# Substitutions in a minibinder against pyrroline-5-carboxylate reductase

An aspartate in a surface loop is the distinctive residue of this site on bacterial pyrroline-5-carboxylate reductase, an enzyme of proline synthesis. The starting design, an 80-residue helical minibinder, turns a short stretch of its backbone toward it. All structures here are computed, and every binding outcome is a prediction from a modelled interface, not a measurement.

Target sequence: MNNLDFHIVGLGNLGSAFLKGLTNLDNNLTFHLYEKEPKVIESIKDEFNFDVKNEIDVIESGILLLCIKPKDLNKFLDTNKDKISKDVLICTVLAGVETAYISQFVGNKIIRLMPNLSIKNNNGFIPYTKTYQEDYLSFLKLLSGLGSITEYDEELFHIITAIYGSGPAWYLELSSRIVESATKLGLSKSESNKIINELLKSLPSLVGGDEFSNIVEKIKSPKGTTEAGINSLNSDSFDKIVFNAINAATERSIQISKEINNE

Starting binder: GKLSSSELNYYARQAEKAMFEVLDKYDLDSDSDLKYLAEYLYDYLKEKGFSDEDAKRILELLARRLGLREFAKYVKELVQ

The two are predicted to dock like this:
Amino acid sequence: MNNLDFHIVGLGNLGSAFLKGLTNLDNNLTFHLYEKEPKVIESIKDEFNFDVKNEIDVIESGILLLCIKPKDLNKFLDTNKDKISKDVLICTVLAGVETAYISQFVGNKIIRLMPNLSIKNNNGFIPYTKTYQEDYLSFLKLLSGLGSITEYDEELFHIITAIYGSGPAWYLELSSRIVESATKLGLSKSESNKIINELLKSLPSLVGGDEFSNIVEKIKSPKGTTEAGINSLNSDSFDKIVFNAINAATERSIQISKEINNE
Amino acid sequence: GKLSSSELNYYARQAEKAMFEVLDKYDLDSDSDLKYLAEYLYDYLKEKGFSDEDAKRILELLARRLGLREFAKYVKELVQ
Repeated sequence: MNNLDFHIVGLGNLGSAFLKGLTNLDNNLTFHLYEKEPKVIESIKDEFNFDVKNEIDVIESGILLLCIKPKDLNKFLDTNKDKISKDVLICTVLAGVETAYISQFVGNKIIRLMPNLSIKNNNGFIPYTKTYQEDYLSFLKLLSGLGSITEYDEELFHIITAIYGSGPAWYLELSSRIVESATKLGLSKSESNKIINELLKSLPSLVGGDEFSNIVEKIKSPKGTTEAGINSLNSDSFDKIVFNAINAATERSIQISKEINNE
Repeated sequence: GKLSSSELNYYARQAEKAMFEVLDKYDLDSDSDLKYLAEYLYDYLKEKGFSDEDAKRILELLARRLGLREFAKYVKELVQ
């Protein structure tokens, strides 16, 4: 798709991350930006030299990215659906909003994404699902410029929310507990934080080439410190603790979706 | 070929990068070019030394991972 019209509705954290990530690419996009919040408009104009409008125009072609809050979605679609051509590909990132819910308002082809904010640095991961059969390789190429992309069945999005959407929190919570433990054992909090920050920077070099359990086995040595620590985690049912946390997050995602989609 | 699951995933990711690079290089942005794209990527993998079976398995995983339903039809038609 040469000279593609790319419309972004909502320029909060995620909409602006898309804009930043896409402007980092060598692309032929024409951006059409829509935001109601004056402070956000000012921030976008300060960082990017783009015009930003308060309301959408007639959208005849291209991509329409919906980055508004789920609570505002119904009003937006009711007010604006007649402005949106059926040829427009609707791209949504709304947590808990299923494609079937949007299809109640519009007949457009829909692609649902679950990106993280790392897309602003072109190093994200974008799980997606689509309501159409066409490949649309040129659009997928744009998404691949923001990070790794993979299609999943929409029903899996609850589990993906739990492990990926909330995933940073699990890792950072563990890091916080390690710092606490090191402090109790006599290392200052400042030094413990410094050490863990340096460790986290090194972890990407260890992943991606093998299963996590195999990588852990390579780090362990018989009768070593790593083995002793892992044995203690296992003795305290670490596997069950982790499962319960992921299950709780998954169930909450399901409940949020029911609250939004089954009104 | 007996590619492990880990190797299959790795090479599917490499084929994905090659796919998007060829779209730029040859200005291929139409779904009508999908047969050429499938043949190109197949040849790309054959040049890397993969058997016919493994090259098709890699492209089938690529198609499934990205939901490339139209592309997958041409992958099934590949013969060598």

The aspartate is target D135, which hydrogen-bonds to the backbone of binder R69, E70 and F71 at the start of helix 4. Binder R65, L66 and G67 bond through their backbone to target strand residues E151, Y128 and K130, respectively. In binder helix 1, F20 rests against target L140, K141 and S144, while M19 and L23 meet target L137.

Each step makes substitutions in the parent, the best design so far, and is compared with it.

## 1. D24G + D31E

The predicted affinity of D24G + D31E shows a large decline from the parent. In binder helix 1, glycine gives up the salt bridge between D24 and target K141. In helix 2, D31 grazes target E134 through L137, but the longer glutamate finds no stable contact. Binder M19 and L68 also lose target L137, and L68 loses D135, suggesting a wider disturbance that cannot be assigned to either substitution alone.

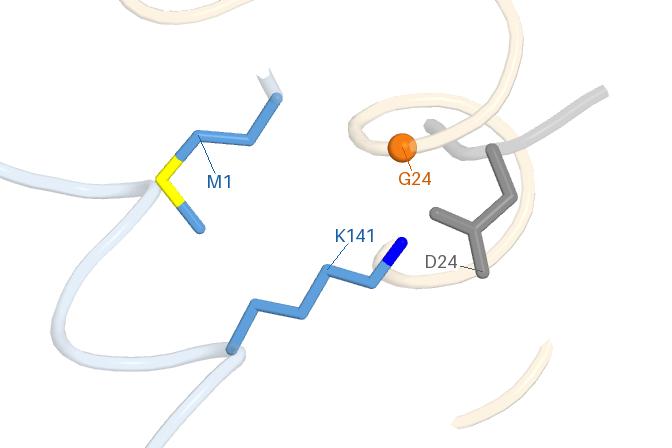
D24G near target M1 and K141, with the old side chain gray, the new one orange and target residues blue. These views use one predicted model apiece and draw its polar contacts as dashes; a bond that most other predictions lack is treated as absent in the text.

## 2. D29G + R64A

In the D29G + R64A variant, modelled recognition of the target is about the same, and the parent stays. Binder loop residue D29 only brushes target M1 and S138, and glycine is similarly marginal beside L137 and S138. Position 64 in helix 3 skims target E151 as either arginine or alanine. Neither side chain appears to contribute much in this parent.

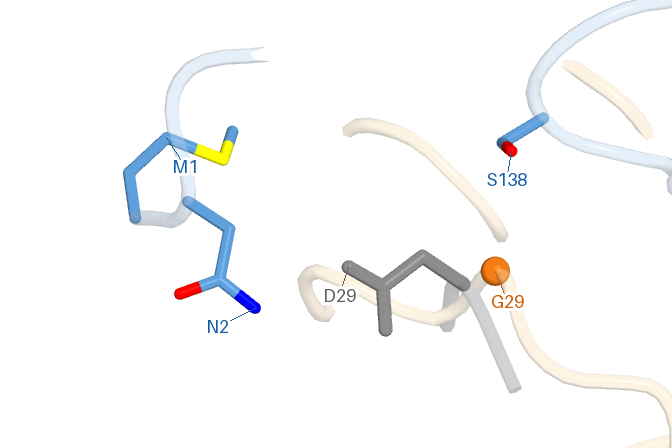
D29G with target M1, N2 and S138.

## 3. F20T + D31M

The computed verdict on F20T + D31M is much worsened binding. The variant has no reliable placement on the target, so its contacts cannot be read. Small, polar threonine probably cannot cover the surface that binder F20 occupies across target L140, K141 and S144. However, binder D31 is replaced here as in step 1, and its loss may also matter.

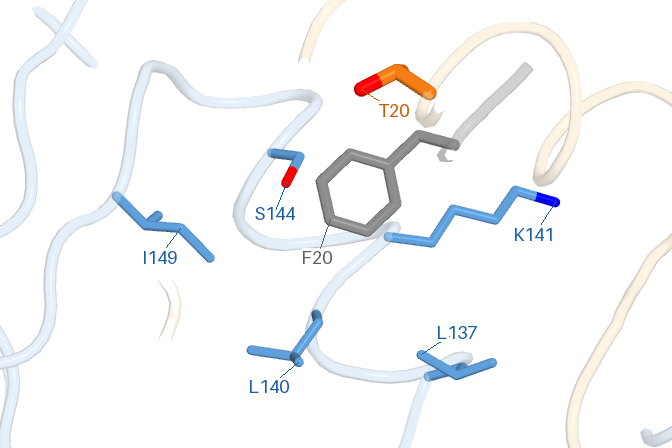
F20T with target L137, L140, K141, S144 and I149.

## 4. R65Y + E70K

For R65Y + E70K, the predicted call is sharply reduced binding. Tyrosine at binder 65 keeps the backbone bond to target E151 but loses arginine's packing against T150. Lysine at 70 removes a like-charge pairing with target D135, yet retains only the backbone bond to it, without glutamate's packing or additional hydrogen bonding. A new backbone bond from binder G67 to target Y128 apparently does not compensate.

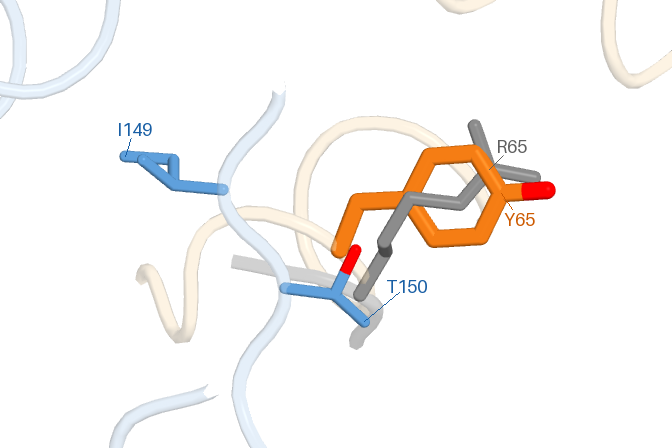
R65Y beside target I149 and T150.

## 5. L34I + E70I

The L34I + E70I variant is predicted to bind better and becomes the parent. In binder helix 2, residue 34 shifts its packing from target L137 to D135. Isoleucine at 70 keeps both the backbone bond and the packing against D135, without placing an acid beside an acid. That is a plausible source of the gain, though neither substitution is tested alone. Binder D29 also gains hydrogen bonds to the backbone of target L137 and S138, while M19 leaves L137.

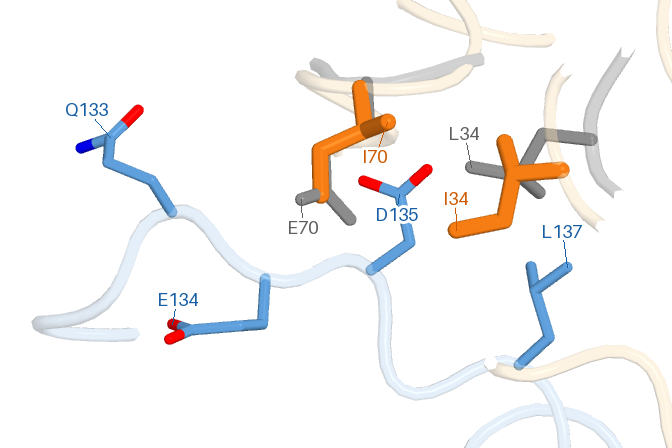
E70I and L34I with target Q133, E134, D135 and L137.

## 6. D27N + I70R

With D27N + I70R, expected affinity declines from the parent. Binder loop residue D27 lies against target M1 and hydrogen-bonds to its backbone, whereas asparagine holds no lasting contact. Arginine at 70 keeps the backbone bond to target D135 but loses the packing, as lysine does in step 4. This suggests that close fit matters more there than opposite charge. Binder D29 also loses its bond to the backbone of target S138.

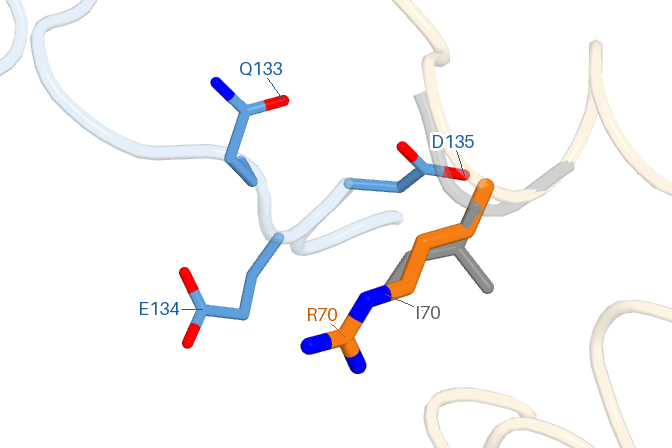
I70R with target Q133, E134 and D135.

## 7. D27Q + L37G

In the D27Q + L37G variant, predicted recognition of the target is poorer. Glutamine at binder 27 still touches target M1 but lacks the hydrogen bond, so neither amide reproduces what aspartate does. Glycine at 37 removes a faint contact with target L137 and may destabilize binder helix 2, since glycine is a poor helix former. Binder M19 regains L137, but the pair is still set aside.

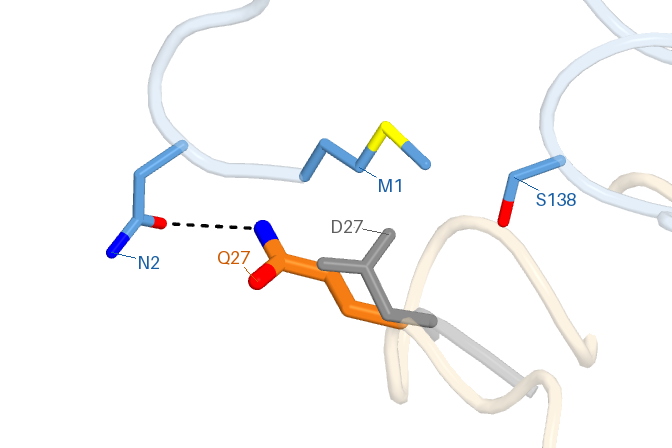
D27Q near target M1, N2 and S138.

## 8. L68I + F71M

The verdict on L68I + F71M is a steep fall in modelled binding, with no trustworthy arrangement of the complex. In the parent, binder loop residue L68 nestles against target D135 and L137, and F71 bonds to D135 through its backbone. Isoleucine branches closer to the main chain and may distort this turn. Methionine could make the same backbone bond, but may not support helix 4 as the ring does.

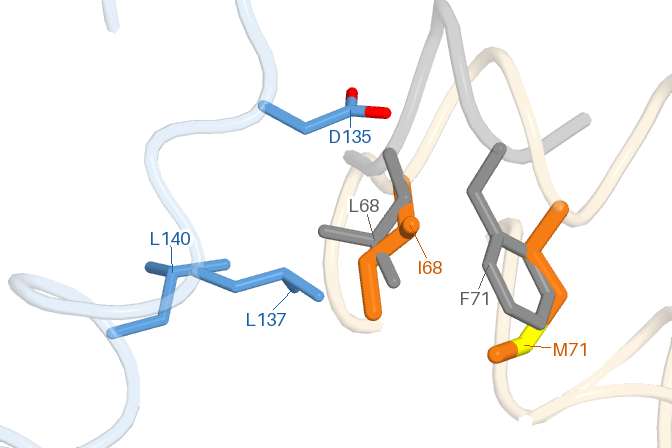
L68I and F71M with target D135, L137 and L140.

## 9. L28P + L68V

L28P + L68V draws a prediction of greatly reduced binding, again without a dependable placement. Binder L28 only grazes target L137, but proline could reshape the loop carrying D27 and D29. Valine at 68 is both shorter than leucine and beta-branched. Together with step 8, this hints that the turn needs leucine's shape, although the second substitution clouds each case.

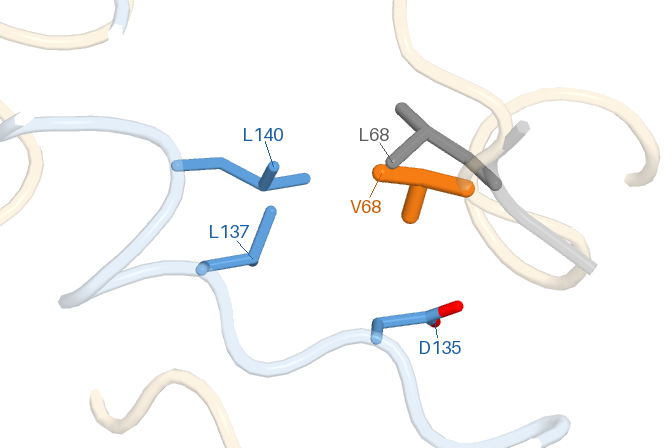
L68V with target D135, L137 and L140.

## 10. L23V + D29E

The L23V + D29E variant is expected to bind better and is carried forward. Valine at binder 23 stays against target L137 but releases K141. Glutamate at 29 keeps a hydrogen bond to target S138 while giving up those to the backbone of L137 and S138. Binder M19 returns to L137, perhaps because the smaller valine leaves room. With more contacts lost than gained, the interface does not readily explain this result.

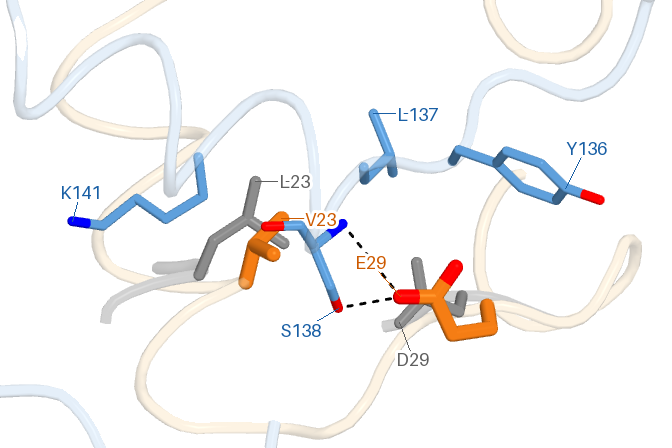
D29E and L23V with target Y136, L137, S138 and K141.

## 11. L66V + F71Y

Computed affinity for L66V + F71Y falls far below the parent's, and the binder has no credible position on the target. Binder L66, at the end of helix 3, lies against target I149 and bonds through its backbone to Y128. Valine may be too short for that packing or may strain the helix end. The hydroxyl added at 71 could also disturb the binder's own packing.

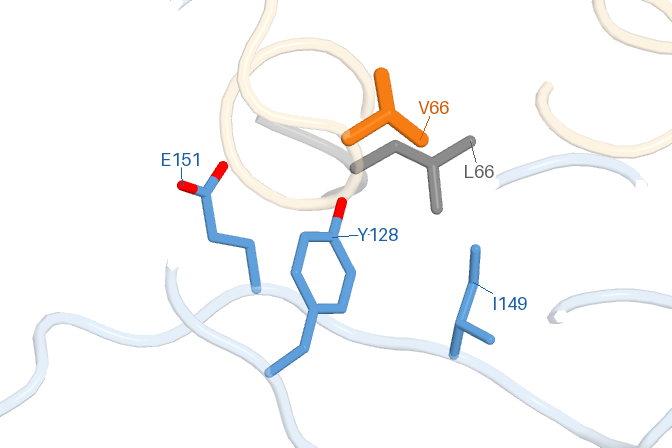
L66V with target Y128, I149 and E151.

## 12. E29K + L66M

In the E29K + L66M variant, modelled recognition of the target is weaker. Methionine at binder 66 preserves leucine's contacts with target Y128 and I149. Lysine at 29 loses the hydrogen bond to target S138 and finds no replacement. The charge reversal is therefore the likelier cause, though a cost from methionine is not excluded.

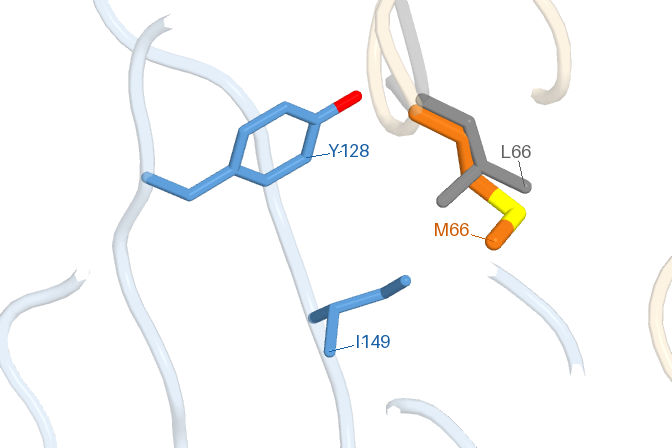
L66M with target Y128 and I149.

## 13. E29V + L66V

The predicted verdict on E29V + L66V is much worsened binding, with no convincing complex. Valine at binder 29 cannot make a side-chain hydrogen bond to target S138, but the complex survives the loss of that bond in step 12. L66V, shared with step 11, is the stronger suspect. Position 66 seems to need the reach of leucine or methionine.

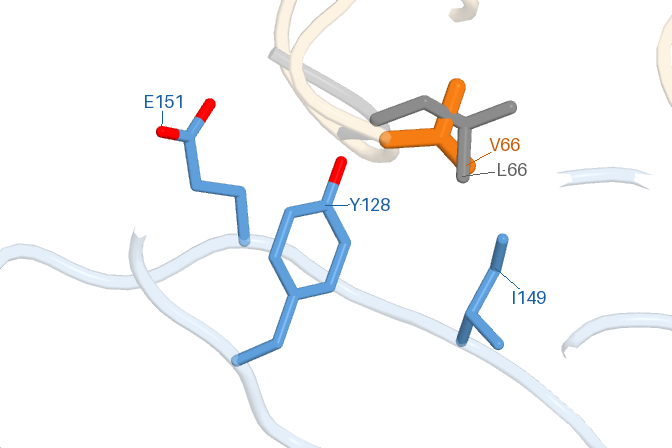
L66V alongside target Y128, I149 and E151.

## 14. V22L + D24G

For V22L + D24G, the predicted call is enhanced binding, and the variant replaces the parent. Binder residue 22 makes no sustained target contact as valine or leucine, so any effect is probably internal to the binder. Glycine at 24 gives up packing against target K141. Binder E29 gains packing against target Y136 and a bond to the backbone of L137, and D27 bonds to the backbone of M1. Meanwhile, binder M19 and L68 lose L137, and R69 loses its hydrogen bond to target Q133.

D24G also appears in step 1, with the opposite outcome. Either D31E drives that earlier loss, or the cost of glycine depends on the parent, since D24 no longer forms its salt bridge here.

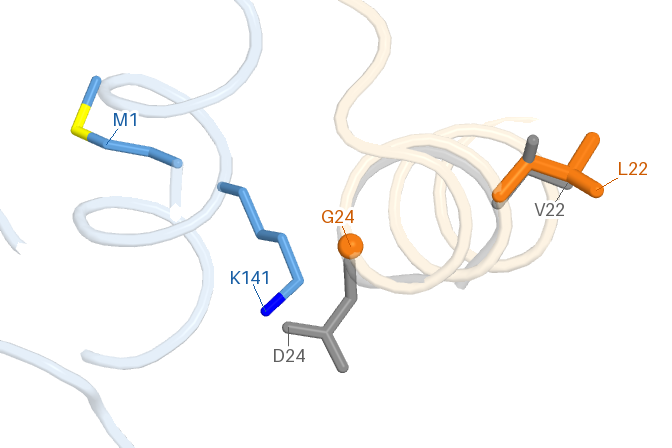
D24G and V22L with target M1 and K141.

## The best design

The step 14 variant is the best overall, with a confidently modelled interface and far better predicted binding than the start. It carries V22L + L23V + D24G + D29E + L34I + E70I.

Final binder: GKLSSSELNYYARQAEKAMFELVGKYDLESDSDIKYLAEYLYDYLKEKGFSDEDAKRILELLARRLGLRIFAKYVKELVQ

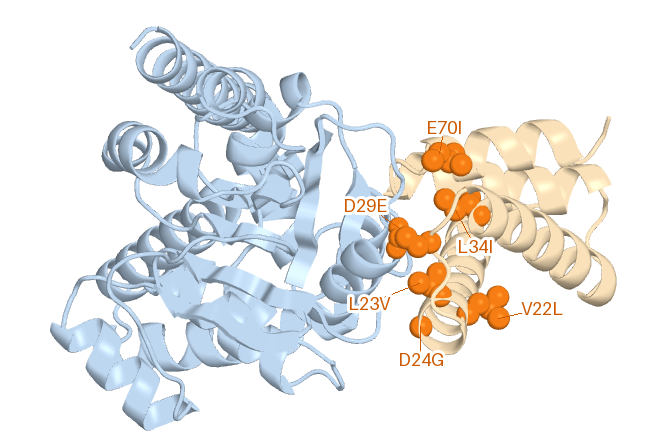
The final complex, with the target pale blue, the binder pale orange and side chains that differ from the start as orange spheres.

## What this target wants

The predictions favor keeping the backbone of binder 65 to 71 aligned with target Y128, K130, E151 and D135. Leucine at 66 covers target I149, while R65 lies against T150 and R69 pairs with E151. Around target D135, they favor nonpolar packing from binder I34, L68 and I70.

On the neighboring target helix, they favor a large hydrophobic side chain such as F20 across L140, K141 and S144, and a compact one such as V23 against L137. Acids at binder 27 and 29 supply hydrogen bonds to target M1 and to Y136 through S138. The salt bridge to target K141 appears dispensable in the final setting.

The predictions argue against valine at binder 66, beta-branching at 68, positive charge at 29 or 70, amides at 27, and replacing F20, D31, R65 or F71. All substitutions come in pairs, so these cautions are inferences, best supported where a pattern recurs.